# Fitting a nanobody to the strands of a bacterial archease

A surface built from β-strands poses a mixed chemical problem. Its exposed backbone offers hydrogen bonds, its nonpolar side chains invite burial, and the charged groups between them need either water or a partner. How does a nanobody serve all of these on a bacterial archease domain-containing protein?

Target: MSANIEPIDHDADAGFEITADSLPELFRAAALGMLDIILDRRKLESRTTRLVAVENESADLLLVDFLSEILSVVQGDRFGMFDIEMGEVTEKLAIAEVSGQRGIPMDAVKTEIKQVTYHQLKTEKNKTGQWVARVIFDL

Starting nanobody: EVQLVESGGGVVQPGGSLRLSCVASRILTDENEMAWYRQTPGNQRDWLATINGRGKPYYADSVKGRFTVSRDNAKNTVYLQMNSLRPEDTALYYCRDVNDNYWGQGTLVTVSS

The two are predicted to dock like this:
Amino acid sequence: MSANIEPIDHDADAGFEITADSLPELFRAAALGMLDIILDRRKLESRTTRLVAVENESADLLLVDFLSEILSVVQGDRFGMFDIEMGEVTEKLAIAEVSGQRGIPMDAVKTEIKQVTYHQLKTEKNKTGQWVARVIFDL
Amino acid sequence: EVQLVESGGGVVQPGGSLRLSCVASRILTDENEMAWYRQTPGNQRDWLATINGRGKPYYADSVKGRFTVSRDNAKNTVYLQMNSLRPEDTALYYCRDVNDNYWGQGTLVTVSS
Repeated sequence: MSANIEPIDHDADAGFEITADSLPELFRAAALGMLDIILDRRKLESRTTRLVAVENESADLLLVDFLSEILSVVQGDRFGMFDIEMGEVTEKLAIAEVSGQRGIPMDAVKTEIKQVTYHQLKTEKNKTGQWVARVIFDL
Repeated sequence: EVQLVESGGGVVQPGGSLRLSCVASRILTDENEMAWYRQTPGNQRDWLATINGRGKPYYADSVKGRFTVSRDNAKNTVYLQMNSLRPEDTALYYCRDVNDNYWGQGTLVTVSS
């Protein structure tokens, strides 16, 4: 088991907590969790790849930047994102290859996320050495 | 089909510099994301640097501050300026078009005294 994701029940917002054995697994699980809120990935194909790269000073800020960049690619560039493969991930750098298709079919759109928030943001190692993150989205 | 040709490799002493070039067989635009990797025998290819379509670079920690990636779309070329070279930088260096997943054949860099 490399990552576990648990939804957080929040009024008009959405979110989840993630426990993962490594930072790459944590980041991938967070991004796929966010994608599943906004897209029905079963209706997409992997035809092309893009790079997503972010840098920041801490794992918390890095995760927000990473998810915000993914969100921008999907909603801003209208990229039908199918899958994510993590490259190098440290507490200050995250690189990923995101695969999918140009354009998003109308029937693949589920929910629009307004932004990735800093609300209750947490990214840290727990006592068993696993990475734990909490992320809340503004719908 | 896109061809990528790396050049500029060679033998250099520790502390030296080399500039690698990667020439693409088609016009590079702001839709082309380009990257540099390297590989030593028996290991997977290691990511070194990426330059996105708008020219923003990202670097692996192992080369940050020593390597600079740049692009000249008018010449269909991506560059890797390598400074302060170390013996552990000895490798076969590859250029990659990430969007369409094309790789060059590589250019060898050897850093030895």

Every structure and outcome here is computed, and none comes from a binding experiment. Residues are numbered sequentially along each chain, without an antibody numbering scheme. Each variant is compared with the parent sequence, the best design up to that point.

## N52I

N52, in the binder's CDR2, makes no lasting contact with the target. What happens with isoleucine there?

Prediction: Binding is improved, and N52I is carried forward. I52 rests against target L51, so the gain probably comes from covering nonpolar surface. Binder K56 also gains a salt bridge to target E55, and binder E33 now packs against target R50.

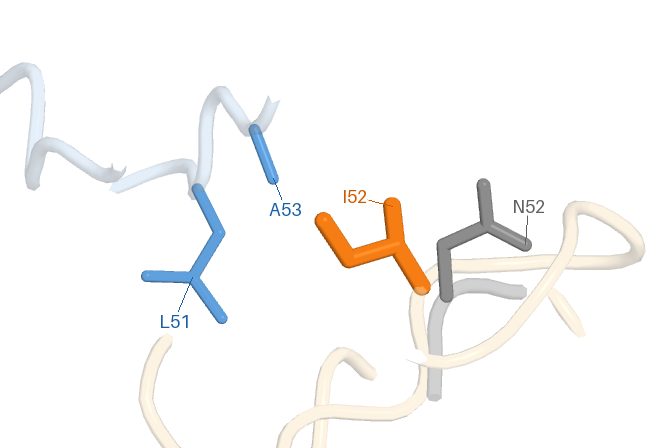
N52I near target L51 and A53, with the old side chain gray, the new one orange and target residues blue. The close-ups each come from a single predicted structure, whose polar contacts are dashed; the description keeps to bonds found in a majority of the models.

## V98A

Binder V98, in CDR3, lies against target T49 and L51. What does trimming it to alanine do?

Prediction: The variant ranks lower and is set aside. A98 reaches only target L51, binder T50 loses touch with that leucine, and binder N99 loses a hydrogen bond to the backbone of target T49. The smaller side chain may leave this patch underfilled.

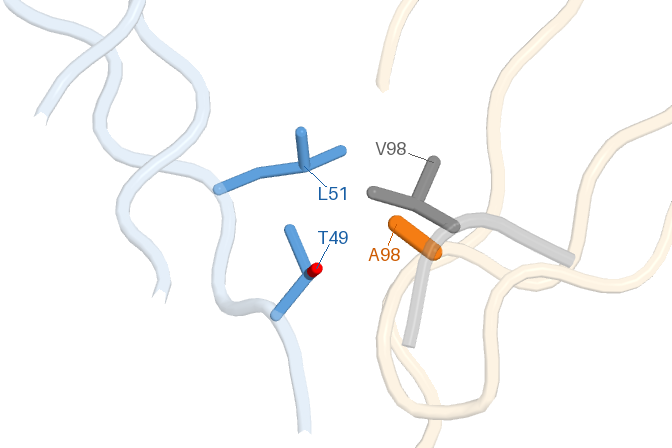
V98A with target T49 and L51.

## T50W and V98A

Binder T50, in CDR2, touches only target L51, while V98 touches target T49 and L51. How does tryptophan at 50 fare together with alanine at 98?

Prediction: The pair is superior by the score, and both mutations enter the parent sequence. W50 spans target L51, I95, A96 and E97, while A98 keeps L51. Binder I52 extends to target V52 and A53, and framework W47 gains a hydrogen bond to target E88. Since V98A alone ranks lower, the credit goes to tryptophan, whose broad ring probably suits a patch spread across strands.

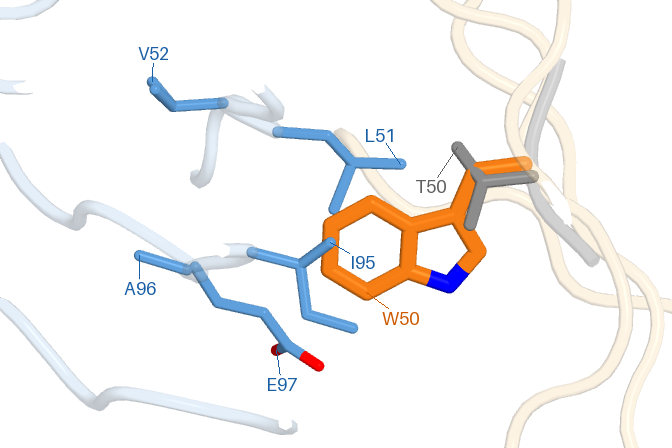
T50W with target L51, V52, I95, A96 and E97.

## E33D and Y58F

Binder E33, in CDR1, packs against target R50 and L51, forming a salt bridge with the former and a hydrogen bond to the latter's backbone. Binder Y58, in CDR2, covers target A53, V54 and E55 and hydrogen-bonds to the A53 backbone. What follows from shortening the acid and removing the hydroxyl?

Prediction: This is expected to be a stronger binder, and both mutations are kept. D33 leaves target R50 but retains both interactions with L51. F58 keeps the packing without the hydrogen bond. Lost contacts do not explain a gain, and neither mutation can be credited separately.

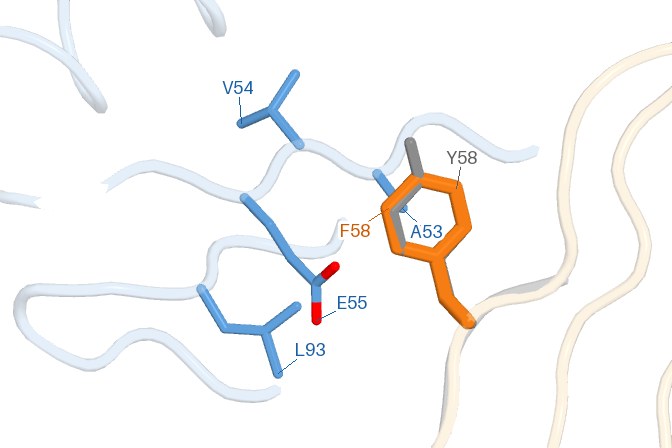
Y58F with target A53, V54, E55 and L93.

## W50L and N99S

Binder W50 covers target L51, I95, A96 and E97. Binder N99, in CDR3, hydrogen-bonds to target T48 and T49. How do leucine and serine compare?

Prediction: Binding is greatly reduced, so the parent sequence stands. L50 reaches only target L51 and I95. S99 keeps the bonds made by its backbone but lacks the side-chain bond to the target T49 backbone, and binder W47 loses its bond to target E88. Either smaller side chain could be responsible.

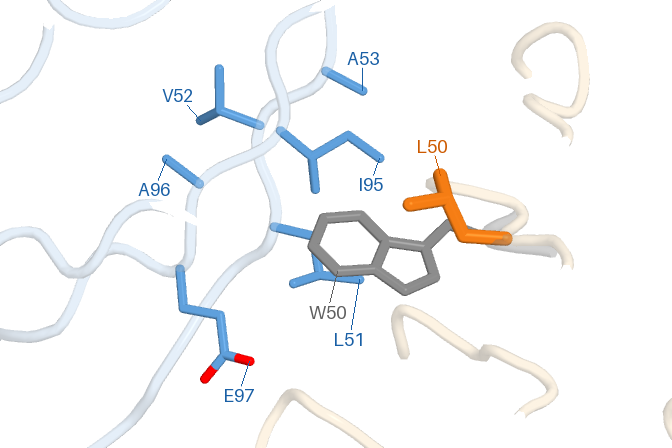
W50L with target L51, V52, A53, I95, A96 and E97.

## D33I and N99D

Binder D33 hydrogen-bonds to the backbone of target L51, and binder N99 bonds to target T48 and T49. What if the first becomes nonpolar and the second acidic?

Prediction: The pair is strongly deleterious and is dropped. No reliable pose emerges, so new contacts cannot be read. Isoleucine has no polar side-chain group and aspartate lacks asparagine's amide donor, so either might leave target backbone without a partner.

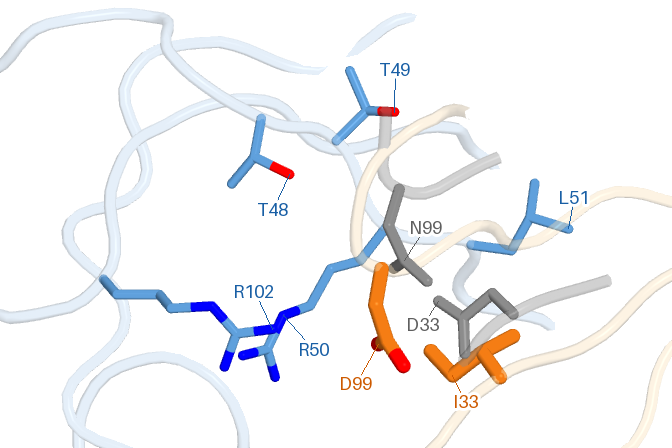
N99D and D33I with target T48, T49, R50, L51 and R102.

## D100H

Binder D100, in CDR3, only grazes target T48. Does histidine make a difference?

Prediction: The mutation is essentially neutral and is not adopted. H100 finds no persistent contact, which suggests that this position lies at the margin of the interface.

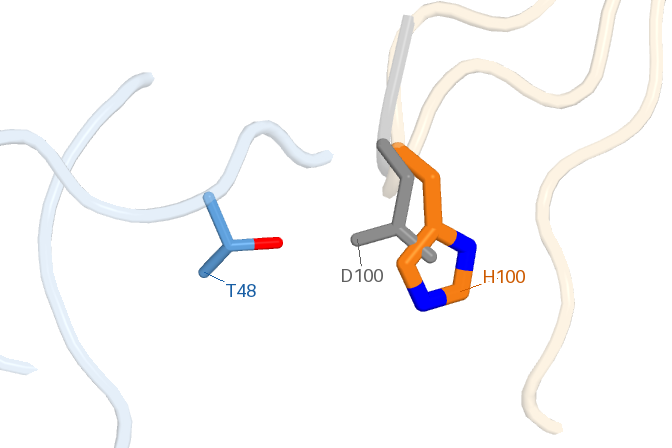
D100H with target T48.

## W50K and A98H

Binder W50 and A98 both touch target L51, with W50 also covering I95, A96 and E97. What do lysine and histidine do in their places?

Prediction: The variant ranks far lower and is discarded. Its placement on the target is uncertain. Lysine might in principle pair with target E97, but both mutations bring polar groups toward L51, a plausible cost that cannot be assigned to just one.

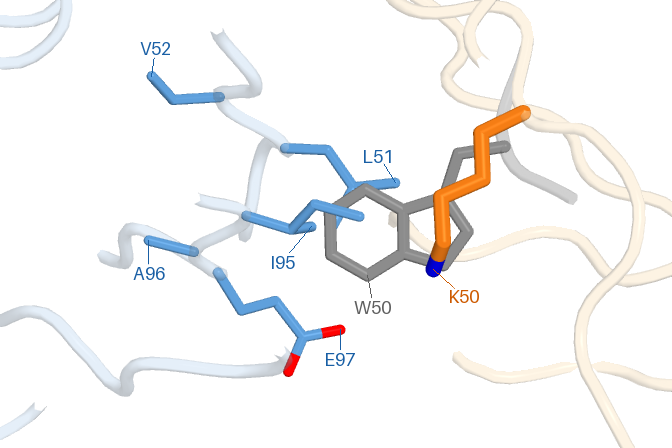
W50K with target L51, V52, I95, A96 and E97.

## D33T and F58V

Binder D33 engages target L51, and binder F58 lies along target A53, V54 and E55. How does the interface respond to threonine and valine?

Prediction: A much weaker binder is expected, and the parent sequence stays. The model settles on no dependable pose. Removing the carboxylate, the aromatic ring or both could account for this.

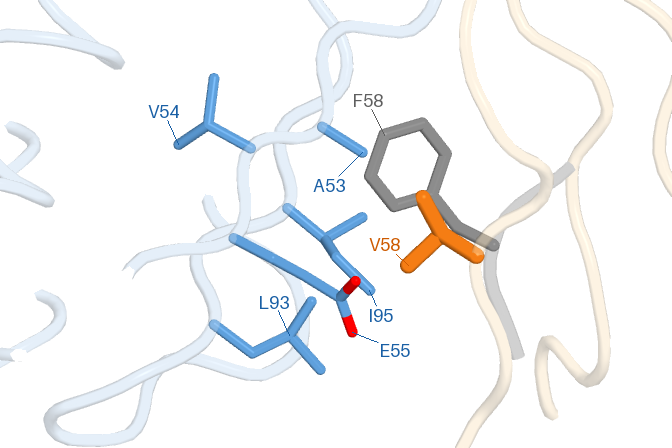
F58V with target A53, V54, E55, L93 and I95.

## D33S

Binder D33 both packs against target L51 and hydrogen-bonds to its backbone. What does serine alone do here?

Prediction: It is far inferior by the score, so aspartate remains. S33 still touches target L51, but the hydrogen bond is gone. This single mutation suggests that the bond matters: aspartate and glutamate can both accept it, whereas serine may be too short.

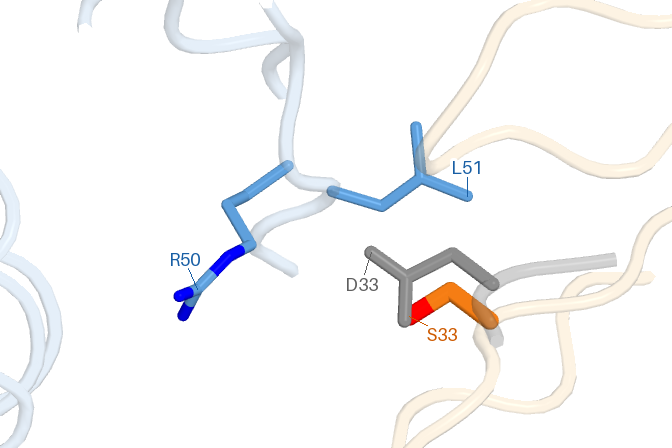
D33S with target R50 and L51.

## D33Y and A98T

Binder D33 and A98 both contact target L51, D33 also bonding to its backbone. What is the effect of enlarging them to tyrosine and threonine?

Prediction: Binding is sharply reduced, and neither mutation is kept. There is no trustworthy pose to inspect. Losing the acid at 33 fits the serine result, although threonine may add its own penalty.

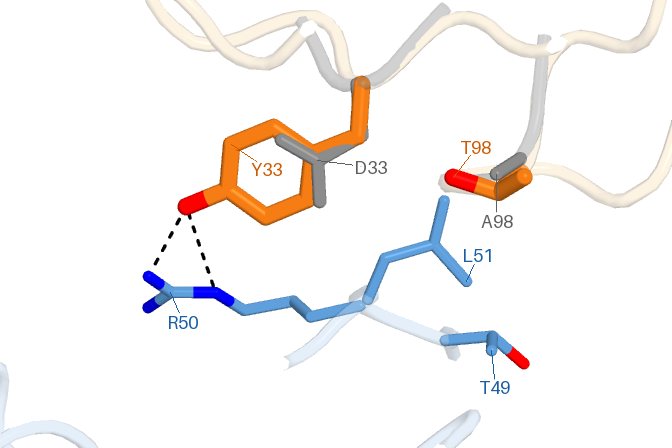
D33Y and A98T with target T49, R50 and L51.

## F58Y and A98N

Binder F58 covers target A53, V54 and E55, and binder A98 touches target L51. What comes of restoring tyrosine at 58 while placing asparagine at 98?

Prediction: The combination is strongly deleterious and is left behind. Y58 regains its bond to the target A53 backbone and N98 still touches target L51, so the contacts do not explain the fall. Earlier parent sequences accommodate tyrosine, which casts suspicion on a polar amide beside the leucine, without isolating it.

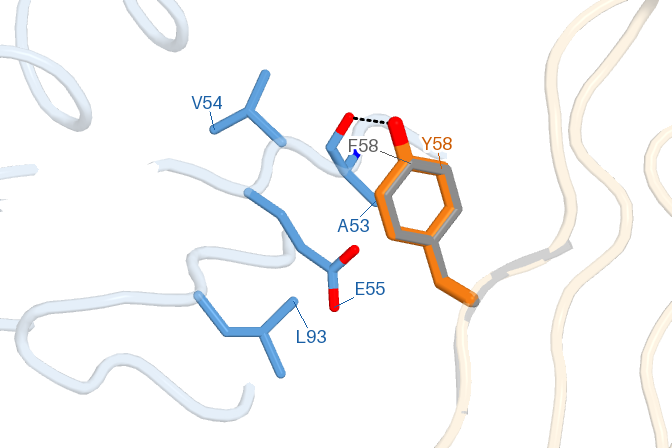
F58Y with target A53, V54, E55 and L93.

## K56Q

Binder K56, in CDR2, forms a salt bridge with target E55. What happens when glutamine removes the charge?

Prediction: Binding is about unchanged, and the parent sequence keeps lysine. Q56 has no regular partner on the target. The bridge seems to add little, perhaps because binder K64 also pairs with target E55.

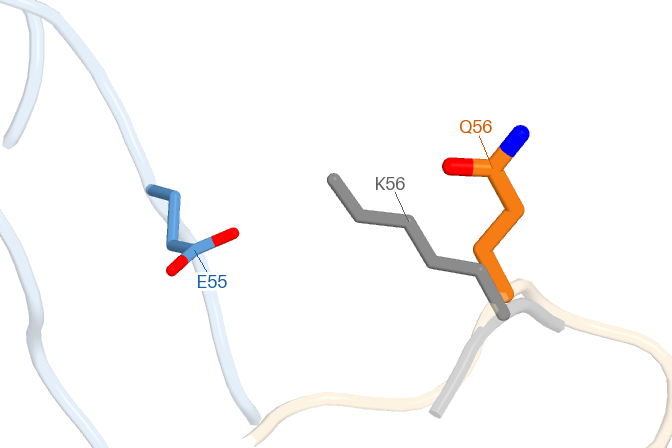
K56Q with target E55.

## F58L and A98K

Binder F58 rests on target A53, V54 and E55, and binder A98 on target L51. How do leucine at 58 and lysine at 98 fare?

Prediction: The variant ranks much lower and is not retained. The modelled pose is unreliable. Leucine lacks the ring's flat face, and lysine brings bulk and charge toward target L51, so either may contribute.

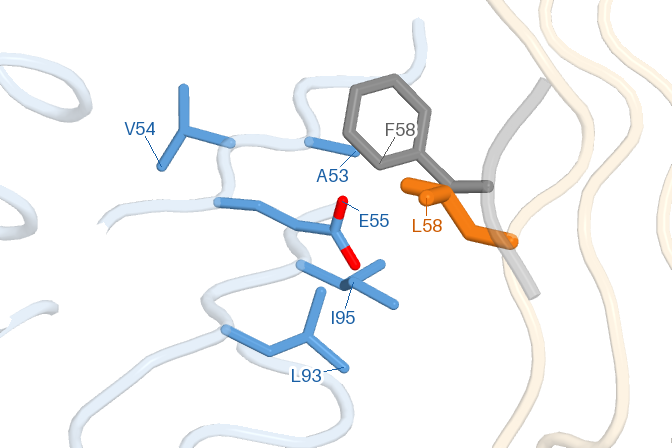
F58L with target A53, V54, E55, L93 and I95.

## Y59L and A98S

Binder Y59, in CDR2, just brushes target L93, while A98 touches target L51. What do leucine and serine change?

Prediction: A weaker binder is expected, so the parent sequence holds. L59 makes no consistent contact, and S98 still meets target L51. A hydroxyl may suit that leucine poorly, but losing the tyrosine could matter too.

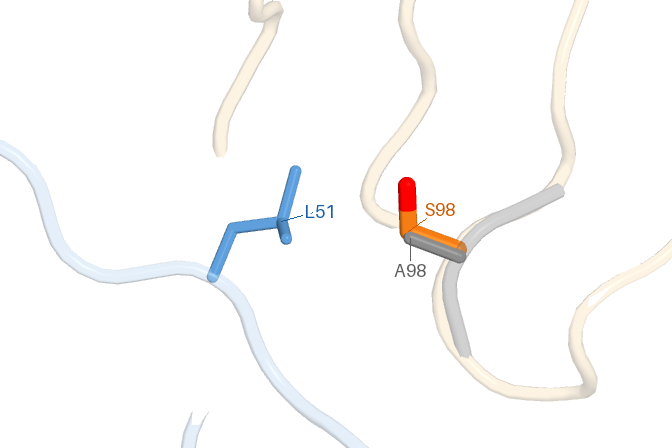
A98S with target L51.

## I52N

Binder I52 lies against target L51, V52 and A53. What does returning to asparagine do in this setting?

Prediction: The variant is far inferior by the score, and isoleucine stays. N52 holds none of those contacts, and binder W47 loses its bond to target E88. Both directions of this swap point to the value of nonpolar packing here.

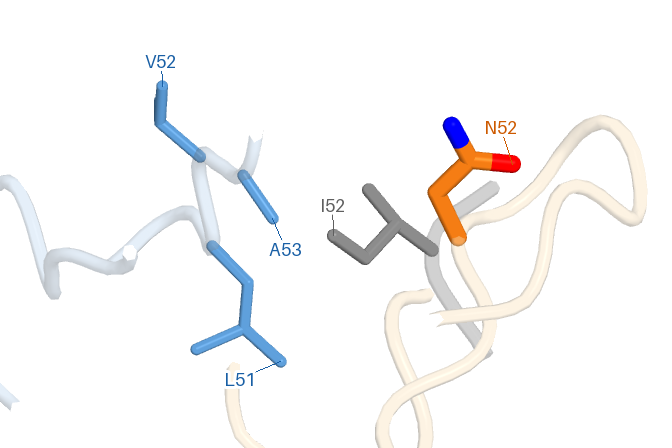
I52N with target L51, V52 and A53.

## What this target wants from a binder

The best design carries E33D, T50W, N52I, Y58F and V98A. It ranks far above the start, with a confidently predicted interface.

Final nanobody: EVQLVESGGGVVQPGGSLRLSCVASRILTDENDMAWYRQTPGNQRDWLAWIIGRGKPFYADSVKGRFTVSRDNAKNTVYLQMNSLRPEDTALYYCRDANDNYWGQGTLVTVSS

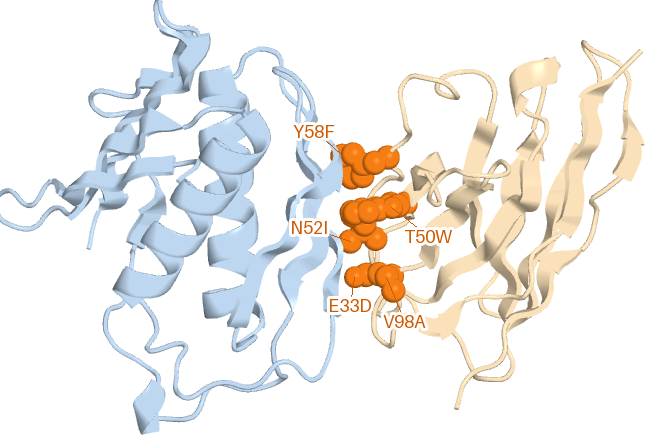
The whole final complex, with the target pale blue, the binder pale orange and side chains that differ from the start as orange spheres.

The predictions favor nonpolar cover around target L51, from a broad tryptophan at binder position 50 and isoleucine at 52. They also favor an aromatic ring at binder 58 over target A53 to E55, and a small nonpolar residue at 98. Those two preferences rest mostly on paired mutations, and alanine is not shown to beat valine.

Beside this packing, the models favor partners for the target's backbone: an acid at binder 33 for target L51 and, less certainly, asparagine at binder 99 for target T49. Binder W47, K64 and R96 meet target E88, E55 and E97 respectively, but are never varied. Binder 56 and 100 tolerate the substitutions tried.

The changes to avoid, on these predictions, are removing the acid at binder 33, making 52 polar, giving up the rings at 50 or 58, and placing polar or charged groups at 98.